Tuning a nanobody against an RNA methyltransferase domain protein

The target is an RNA 2-O ribose methyltransferase substrate binding domain-containing protein: MENTQKIEGRNAVMEALKSGTTIDRLYIQDGCRDEAVRRILQKAKQAGCVYDFVPKERLNQMSETGRHQGVIALAAAYAYATVEEILENARAKGEDPFLFLLDGIEDPHNLGAIIRTANQAGAHGVIIPKRRAVGLTAAAAKASAGALMYTPVARVPNLVSVMKELKEQGLWFACAVMDGELMYRQNLTGPLGLVIGSEGSGVSRLVRETCDFTVSIPMMGDIDSLNASVAAGVLAYEAVRQRRYSE

The starting binder is a nanobody: QVQLQESGGGLVQPGGSLRLSCAASGLTVNFYLMGWFRQAPGKEREFVAMINPGDRPTDYADSVKGRFTISRDNGKNTVYLQMDSLKPEDTAVYYCAANKRLTRRYGNPDVYDSWGQGTQVTVSS

The predicted pose of the binder on its target:
Amino acid sequence: MENTQKIEGRNAVMEALKSGTTIDRLYIQDGCRDEAVRRILQKAKQAGCVYDFVPKERLNQMSETGRHQGVIALAAAYAYATVEEILENARAKGEDPFLFLLDGIEDPHNLGAIIRTANQAGAHGVIIPKRRAVGLTAAAAKASAGALMYTPVARVPNLVSVMKELKEQGLWFACAVMDGELMYRQNLTGPLGLVIGSEGSGVSRLVRETCDFTVSIPMMGDIDSLNASVAAGVLAYEAVRQRRYSE
Amino acid sequence: QVQLQESGGGLVQPGGSLRLSCAASGLTVNFYLMGWFRQAPGKEREFVAMINPGDRPTDYADSVKGRFTISRDNGKNTVYLQMDSLKPEDTAVYYCAANKRLTRRYGNPDVYDSWGQGTQVTVSS
């Protein structure tokens, strides 16, 4: 299952692009001047596909077949939704939108766990960026324990841009940060996006600056941070308490 | 049983100052969207100022920006509207409003589910 997600070789990658297979990331060998690779790059650009140029050694390390021919594509296990589909999910339920936005989540197990948590908390969707993020790989889908059937995930070129658009539609964005307002004192009701960052780097500066307010989990121990999926779960369920069980 | 009680209104000369208070019970002012609205005779109720819970920003109607300041005292569970440089155009009944669910449509009176009885402010030459 997991190995069928790597598409290696020029012909296979081109066929995936032509067939509309969702490609999370395309890796292309640095300095490759082959005409077939150039055509793959052109097709990937037309499709809005995320691509990176990498040394041949890195492709050799990634390769499962040993025959990558200068290109490896990572196919998504599930189709992505649009942001509008996520908002329609909330509208169809007659609920204020409740979304997760993930900045810098690169571990598929964390992504899957967060999607699972989002489903249980009644969130209407999860938004991830195309860069600095893991996509809907088989590992992420497996870790979601079936939640992907119910909780849409949208992949966007830029979190900041989509946040600005969603603010115009009435959403407020809470930045999960260590120095934020204590979650018990922060109002997490109404149209809301929870922005979750990586354990090490947290939420990037520009994304944090785009948020409307901050929220923090009280830390009682010696370690400065929680696992990202655990932090998301704690914050999501304080939001659940406020939205459904306050009074 | 949310209750909002305005006070501090009165008669004042142009250029004067007043401070309105909105004492709340049945809610925590630091957790609610709190707003001030006003209604002059024959006019619709209009937005004056709002204060978000926590560390979120305040906002003001353009007509009062720079002259009015909204604030709160969490210990007294009270929201204030400091009104300086008052003008005859500020004459109105001033209402305190509250809504638990946060919204960017805070200038629309229809989003608020709790209202005070109002306090009269009269600015006369």
């Amino acid at each position: 299952m997991e190995n069928t997600q790597k598409i290696e070789g020029r012909n296979a990658v081109m066929e995936a692009l032509k067939s509309g297979t969702t490609i999370d990331r395309l890796y292309i060998q640095d300095g490759c001047r082959d005409e077939a690779v150039r055509r793959i790059l052109q097709k990937a650009k037309q499709a809005g596909c995320v691509y990176d140029f990498v040394p041949k050694e890195r492709l050799n390390q990634m390769s499962e077949t040993g025959r990558h021919q200068g290109v490896i594509a990572l196919a998504a296990a599930y189709a992505y939704a649009t942001v509008e589909e996520i908002l329609e999910n909330a509208r169809a339920k007659g609920e204020d939108p409740f979304l997760f936005l993930l900045d810098g989540i690169e571990d598929p197990h964390n992504l899957g766990a967060i999607i699972r948590t989002a489903n249980q908390a009644g969130a209407h969707g999860v938004i991830i960026p195309k860069r600095r993020a893991v996509g809907l790989t088989a590992a992420a889908a497996k870790a979601s324990a079936g939640a992907l059937m119910y909780t849409p995930v949208a992949r966007v070129p830029n979190l900041v841009s989509v946040m600005k658009e969603l603010k115009e539609q009435g959403l407020w964005f809470a930045c999960a940060v260590m120095d934020g307002e204590l979650m018990y004192r922060q109002n997490l009701t109404g149209p809301l996006g929870l922005v979750i960052g990586s354990e090490g780097s947290g939420v990037s500066r520009l994304v944090r600056e785009t948020c409307d307010f901050t929220v923090s989990i009280p830390m009682m121990g010696d370690i400065d941070s929680l696992n990202a999926s655990v932090a998301a779960g704690v914050l999501a369920y304080e939001a659940v308490r406020q939205r459904r069980y306050s009074e | 049983q949310v209750q909002l009680q305005e006070s501090g209104g009165g008669l004042v000369q142009p250029g004067g100052s007043l401070r309105l208070s909105c004492a709340a019970s049945g809610l925590t002012v630091n957790f609610y969207l709190m707003g001030w609205f006003r209604q002059a005779p024959g006019k619709e109720r209009e937005f004056v100022a709002m204060i978000n819970p926590g560390d979120r920003p305040t906002d003001y109607a353009d007509s009062v920006k720079g002259r009015f300041t909204i604030s709160r005292d969490n210990g007294k569970n009270t929201v204030y509207l400091q009104m300086d440089s008052l003008k005859p155009e500020d004459t109105a009944v001033y209402y305190c409003a509250a809504n638990k669910r946060l919204t960017r449509r805070y200038g629309n009176p229809d989003v608020y589910d709790s209202w005070g009885q109002g306090t009269q402010v009269t600015v006369s030459s």

The site on the target combines two strand residues with aromatic side chains, Trp172 and Phe213, with a largely polar loop that includes Arg185, Gln186, Asn187 and Thr189. Around them lie Lys167, on a helix, and the acidic loop residues Asp96, Glu181 and Asp212. The nanobody reaches this surface with all three binding loops, CDR1, CDR2 and CDR3.

Numbering runs sequentially along each chain, with no antibody scheme. Asp96 and every residue numbered above 160 belong to the target, and the others named here belong to the binder. Each candidate is compared with the parent sequence, meaning the best design so far. All structures and binding effects come from modeling, and none has been tested experimentally.

1. Q: Would p.Arg104Thr, in CDR3, tighten or loosen the grip on the target? A: Loosen it, the prediction says. Arg104 packs against the target's Lys167, Gly170 and Trp172, hydrogen-bonds to the Leu171 backbone and forms a salt bridge with Asp212. The threonine variant cannot be placed reliably on the target. A short, neutral side chain presumably lacks the reach and charge for this job, even though it avoids a like-charge encounter with Lys167. Arg104 stays.

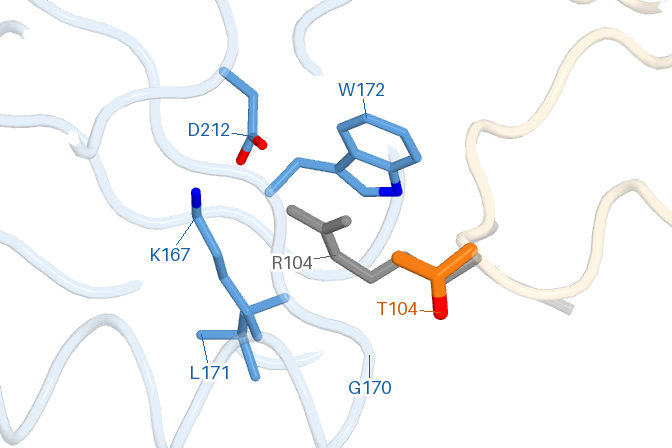
The p.Arg104Thr mutation with target Lys167, Gly170, Leu171, Trp172 and Asp212; in the close-ups, the old side chain is gray, the new one orange and target residues blue. The close-ups each come from a single predicted structure, whose polar contacts are dashed; the text follows the consensus of the predictions, so the two can differ.

2. Q: Can the p.Gly54Ser variant, altered in CDR2, out-bind the parent sequence? A: Yes, it is predicted to. Gly54 has no lasting contact with the target, whereas serine hydrogen-bonds to the backbone of Arg185. Binder Leu102 also gains packing against Thr189. A small polar side chain seems to suit this spot, adding a bond with little bulk. This candidate becomes the parent sequence.

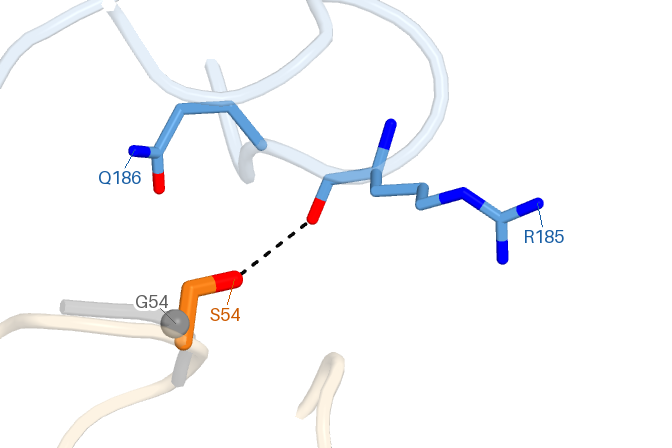
The p.Gly54Ser mutation beside target Arg185 and Gln186.

3. Q: After p.Ser54Arg, how well does this nanobody bind? A: Probably less well than before, going by the model. Arginine keeps the bond to the Arg185 backbone, packs on Glu181 and Arg185, and forms a salt bridge with Glu181. However, it also puts positive charge beside Arg185, and contacts disappear elsewhere: Phe31 with target Gln242, Asp55 with Gln186, and Leu102 with Thr189. The new salt bridge apparently does not cover those costs, so Ser54 stays.

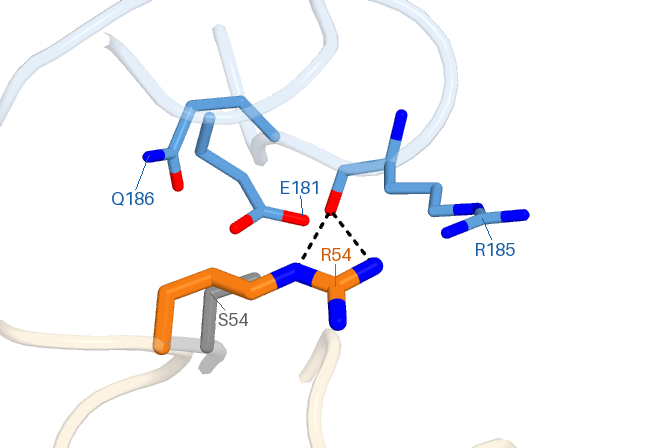
The p.Ser54Arg mutation with target Glu181, Arg185 and Gln186.

4. Q: Does the p.Arg101Asn variant, altered in CDR3, bind more tightly than the parent sequence? A: No, it is expected to bind less tightly. Arg101 packs on the target's Asp96 and forms a salt bridge with it. Asparagine cannot make that ionic pair, but its binding position is too uncertain to show whether this is the cause. The mutation is dropped.

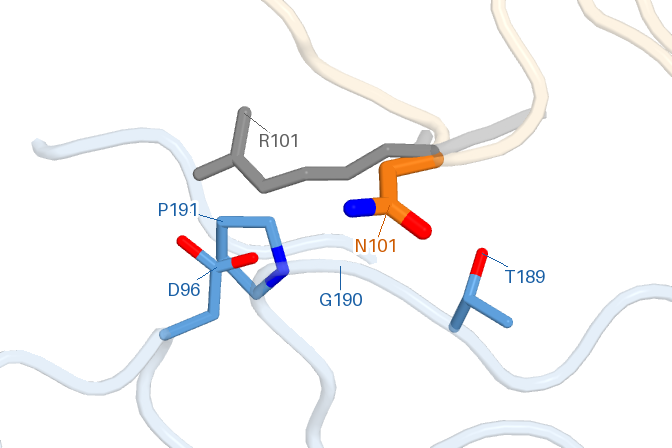
The p.Arg101Asn mutation with target Asp96, Thr189, Gly190 and Pro191.

5. Q: Would p.Asp55Asn, in CDR2, disrupt binding to the target? A: Yes, predicted binding suffers. Asp55 hydrogen-bonds to the target's Gln186, and with asparagine no dependable arrangement of the complex emerges. The two side chains are similar in size, so this version of the loop may rely on aspartate's charge or its ability to accept hydrogen bonds. The parent sequence is unchanged.

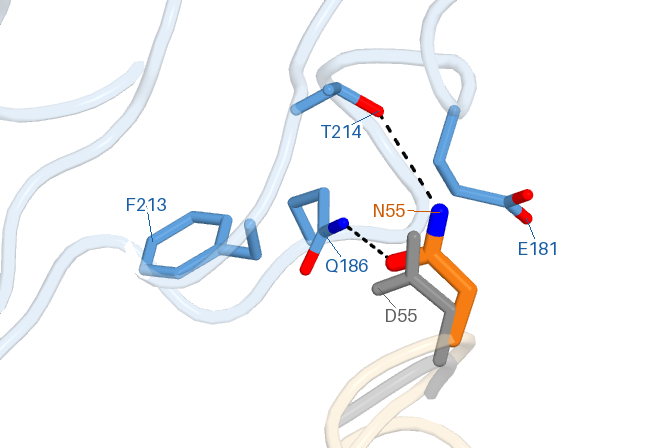
The p.Asp55Asn mutation with target Glu181, Gln186, Phe213 and Thr214.

6. Q: In which direction does p.Arg104Tyr shift affinity for the target? A: Downward, and the computed drop is large. An aromatic ring might look like a good neighbor for Trp172, but the model finds no convincing fit for this candidate. Tyrosine cannot replace the salt bridge to Asp212, and its rigid ring probably cannot follow arginine's path to the Leu171 backbone. Arg104 is kept.

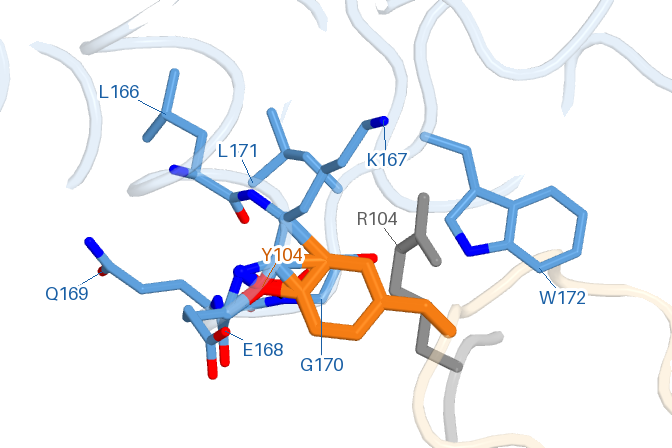
The p.Arg104Tyr mutation beside the target stretch from Leu166 to Trp172.

7. Q: Would p.Arg101Val tighten or loosen the grip? A: Tighten it, in the model. Valine gives up the Asp96 salt bridge and only grazes Asp96, Thr189 and Gly190. Elsewhere, Asp55 gains packing on Phe213 and a hydrogen bond to the Thr214 backbone, and Arg104 gains packing on Leu171. Pro53 stops packing on Asn187, while Arg56 and Lys100 lose hydrogen bonds to Gln186 and Thr189, respectively. The salt bridge is evidently dispensable, and compact, branched valine may help by changing how the loops sit. This candidate becomes the parent sequence.

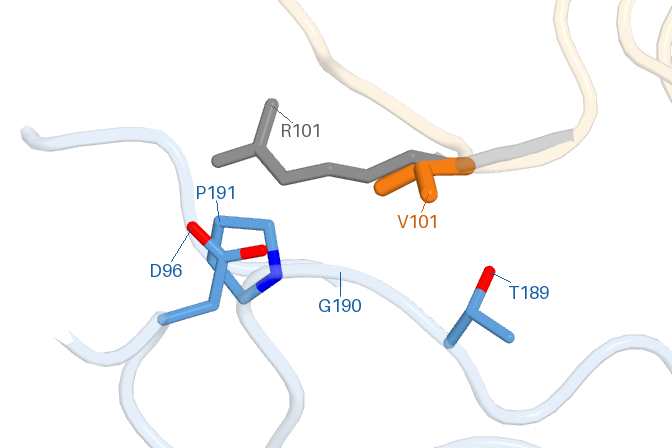
The p.Arg101Val mutation with target Asp96, Thr189, Gly190 and Pro191.

8. Q: Can the p.Asp55Met variant out-bind the parent sequence? A: No, it falls far short in the prediction. By now Asp55 hydrogen-bonds to Gln186 and Thr214, including the latter's backbone, and packs on Phe213. Methionine makes no consistent contact at all. In this setting, it seems to surrender a polar network without finding a surface to rest on, and it is not kept.

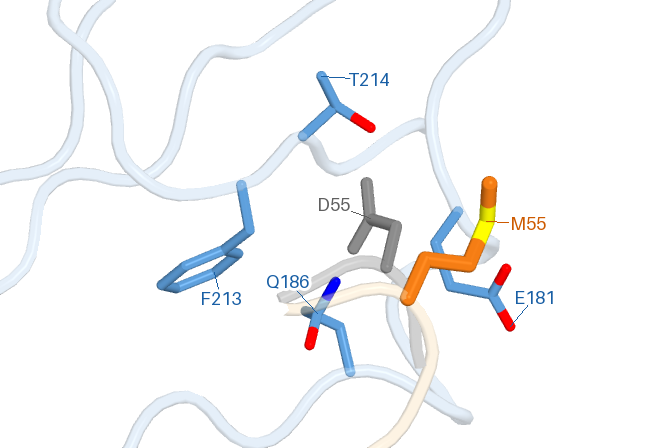
The p.Asp55Met mutation with target Glu181, Gln186, Phe213 and Thr214.

9. Q: After p.Val29Leu, in CDR1, how well does the nanobody bind? A: Probably less well, by the computed estimate. Neither side chain stays in touch with the target, yet Asp55 loses its hydrogen bond to the Thr214 backbone. The larger residue may act indirectly through loop packing, though the contacts do not show how. Val29 stays.

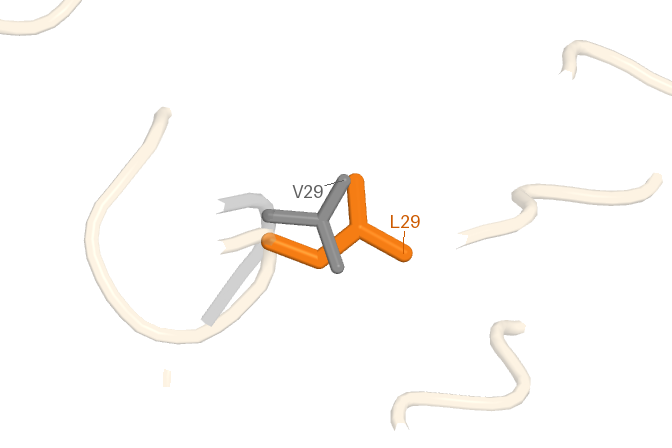
The p.Val29Leu mutation, with no target residue near enough to draw.

10. Q: Does the p.Val101His variant bind more tightly than the parent sequence? A: No, it is predicted to bind much less tightly. Histidine brushes Thr189 and Gly190 and loses valine's faint touch on Asp96. Arg56 recovers its bond to Gln186, but Asp55 loses both its Phe213 packing and its bond to the Thr214 backbone. The polar ring appears to undo part of the seating that came with valine, so Val101 remains.

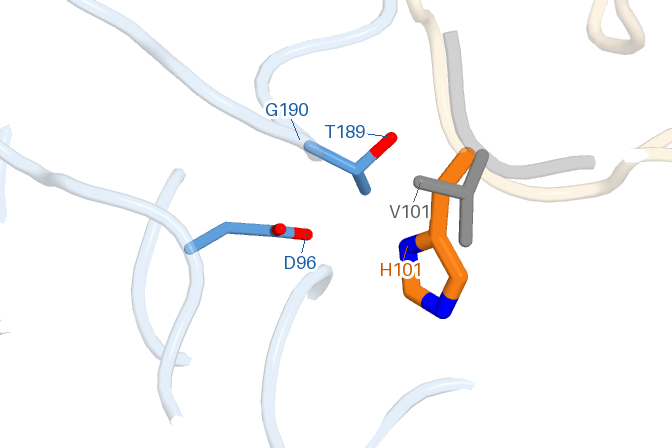
The p.Val101His mutation with target Asp96, Thr189 and Gly190.

11. Q: Would p.Leu33Ile, in CDR1, disrupt binding? A: Yes, modeled binding weakens. Neither isomer engages the target steadily, but CDR2 contacts change. Asn52 now packs on Trp172, Pro53 packs on Asn187, and Arg56 bonds to Gln186. Meanwhile, Asp55 again loses Phe213 and the Thr214 backbone. Moving the side chain's branch point may nudge the neighboring loop into a poorer position. Leu33 stays.

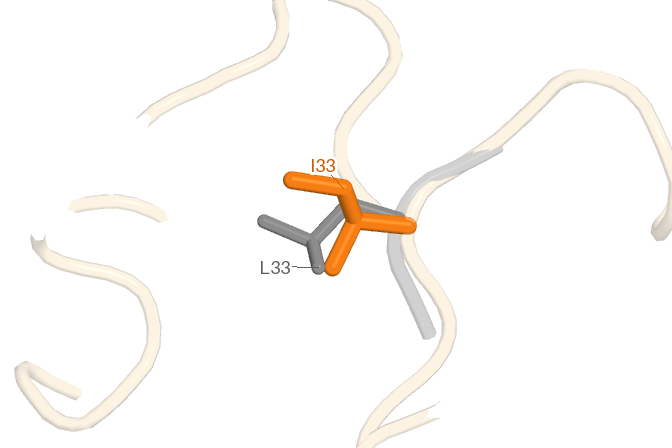
The p.Leu33Ile mutation, with no target residue in drawing range.

12. Q: In which direction do p.Phe31Thr in CDR1 and p.Asp55Met and p.Pro57Ile in CDR2 together shift affinity? A: Upward; predicted affinity rises. Thr31 keeps the packing on Arg185 and Gln186 and the backbone hydrogen bond to Asn187, but sheds phenylalanine's packing on Asn187 and Gln242. Met55 trades aspartate's hydrogen bonds for packing on Asn187 and Phe213. Ile57 rests on Trp172 and Asp212, where proline merely skimmed Asp212. Ser54 loses its bond to Arg185, and Arg56 loses Phe213 and the Asn187 backbone.
CDR2 seems to have shifted toward a more hydrophobic fit. Methionine fared badly alone, so its effect appears to depend on the accompanying mutations, and none can be credited separately. All three enter the parent sequence.

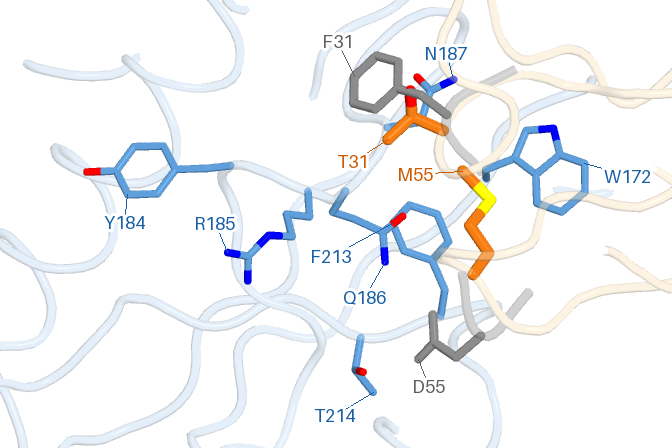
The p.Asp55Met and p.Phe31Thr mutations with target Trp172, Tyr184 to Asn187, Phe213 and Thr214.

13. Q: In this new background, would p.Val29Leu tighten or loosen the grip? A: Likely neither; the prediction is about level. Position 29 still has no regular contact with the target, although Leu102 picks up packing on Phe213. The earlier penalty may have vanished because the Asp55 bond lost then is no longer there to lose. With no clear gain, Val29 stays.

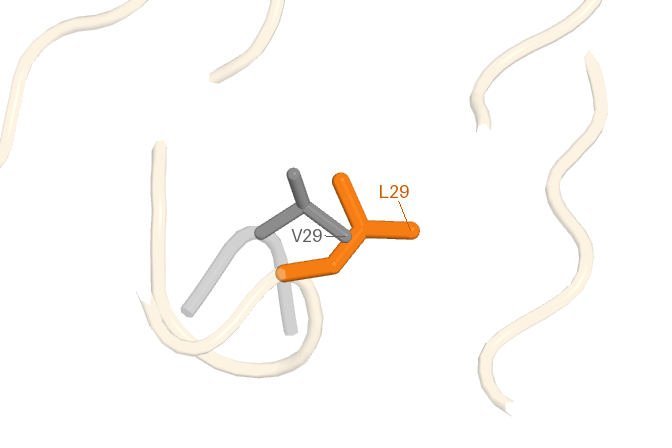
The p.Val29Leu mutation in the later background, with no target residue close enough to show.

14. Q: Can the p.Asn52Leu variant, altered in CDR2, out-bind the parent sequence? A: Yes, and by a wide predicted margin. Asn52 makes only glancing contact with Gln186 and Asn187, while leucine packs on Trp172, which Ile57 also touches. Replacing an underused polar group with a nonpolar one probably helps bury the tryptophan's broad ring. This candidate becomes the parent sequence.

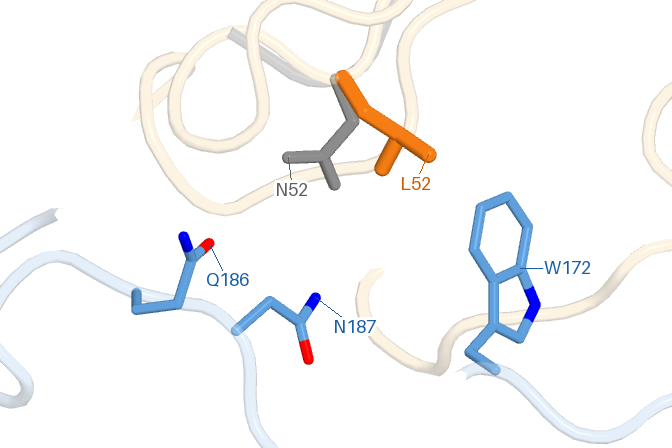
The p.Asn52Leu mutation with target Trp172, Gln186 and Asn187.

15. Q: After p.Thr31Leu, p.Ser54Gly and p.Met55Gly together, how well does the nanobody bind? A: Probably far less well, according to the model. Leu31 keeps Arg185 and the backbone bond to Asn187 but loses Gln186. Ser54, which now packs on Gln186 and hydrogen-bonds to it through both side chain and backbone, gives way to a glycine that only brushes Arg185. Gly55 loses methionine's packing on Gln186, Asn187 and Phe213. Pro53 gains Asn187 and Ile57 gains Phe213, but Leu102 leaves Trp172. All three positions let go of Gln186, and the glycines may also make CDR2 floppier, so the blame cannot be divided. None is kept.

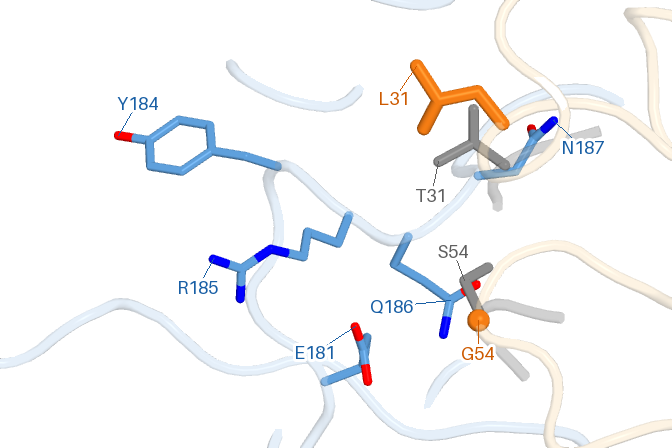
The p.Thr31Leu and p.Ser54Gly mutations with target Glu181 and Tyr184 to Asn187.

16. Q: Does the p.Ser54Tyr variant bind more tightly than the parent sequence? A: No, the computed binding is much weaker. Serine sits snugly against Gln186, while the tyrosine variant settles into no trustworthy binding position. Both carry a hydroxyl, but tyrosine holds it at the end of a large ring that probably does not fit. Together with the arginine result, this suggests little tolerance for bulk here. Ser54 stays.

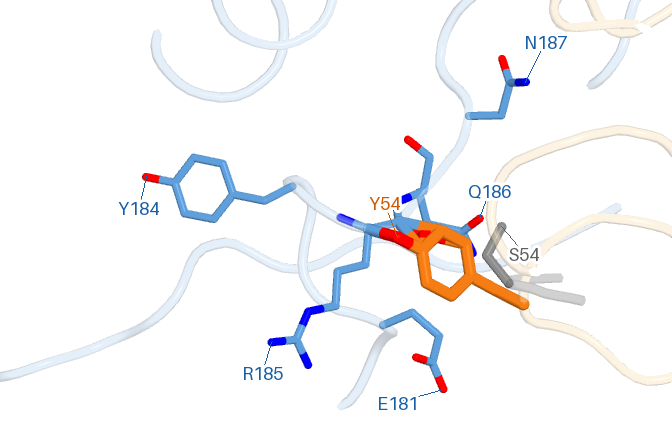
The p.Ser54Tyr mutation with target Glu181 and Tyr184 to Asn187.

17. Q: Would p.Arg104Leu disrupt binding? A: Yes, severely, in the prediction, and the model cannot say with any assurance where this variant sits. Leucine might offer a nonpolar surface to Trp172, but its side chain can make neither the Asp212 salt bridge nor the hydrogen bond to the Leu171 backbone. As with threonine and tyrosine, losing arginine's long, charged side chain is the likely problem. Arg104 remains.

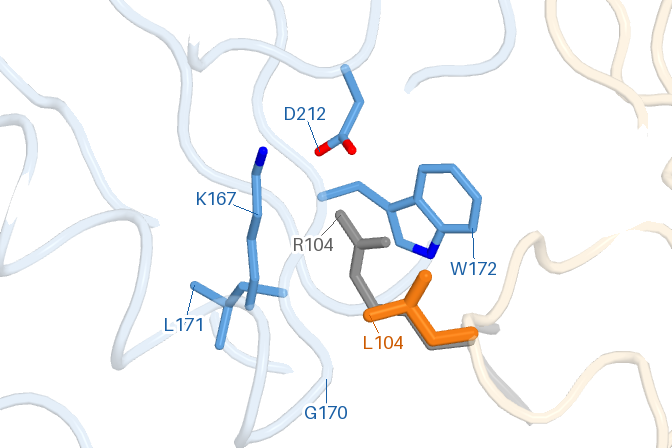
The p.Arg104Leu variant laid onto the earlier design's pose, with target Lys167, Gly170, Leu171, Trp172 and Asp212.

The best design overall is candidate 14, which carries p.Phe31Thr, p.Asn52Leu, p.Gly54Ser, p.Asp55Met, p.Pro57Ile and p.Arg101Val. It is predicted to bind far better than the starting nanobody, and its interface is modeled with confidence.

Its sequence is: QVQLQESGGGLVQPGGSLRLSCAASGLTVNTYLMGWFRQAPGKEREFVAMILPSMRITDYADSVKGRFTISRDNGKNTVYLQMDSLKPEDTAVYYCAANKVLTRRYGNPDVYDSWGQGTQVTVSS

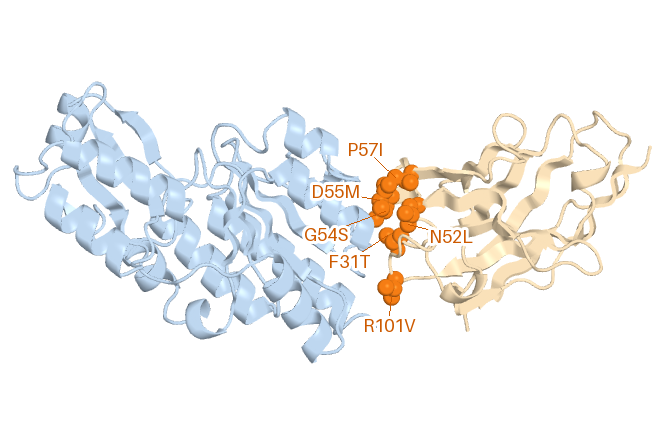
The whole final complex, with the target pale blue, the binder pale orange and the side chains that differ from the start as orange spheres.

What does this target want from a binder? The predictions favor nonpolar cover for its aromatic residues: Leu52, Ile57, Leu102 and Tyr106 against Trp172, and Met55 and Leu102 against Phe213. Leu52 has the clearest individual support, while Met55 helps only as part of a combination with Thr31 and Ile57. At position 104, they favor arginine, which reaches both Asp212 and the Leu171 backbone.

Along the target's polar loop, the predictions favor a small hydrogen-bonding serine at 54 beside Gln186, and compact valine at 101. Further hydrogen bonds link Asn30 to Arg185, Thr31 and Lys100 to Asn187, Leu102 to Thr189, and Lys100 to Ser246. Most of these involve backbone atoms, so loop shape probably matters as much as side-chain identity.

The changes to avoid, on these predictions, are bulk at 54, asparagine or histidine at 101, replacing Arg104, and stripping the contacts around Gln186. Positions 29 and 33 also deserve caution, since even conservative swaps away from the target can disturb the interface. Salt bridges need judging case by case: the designs fare better without those to Glu181 and Asp96, while every candidate that gives up the one to Asp212 is predicted to bind worse.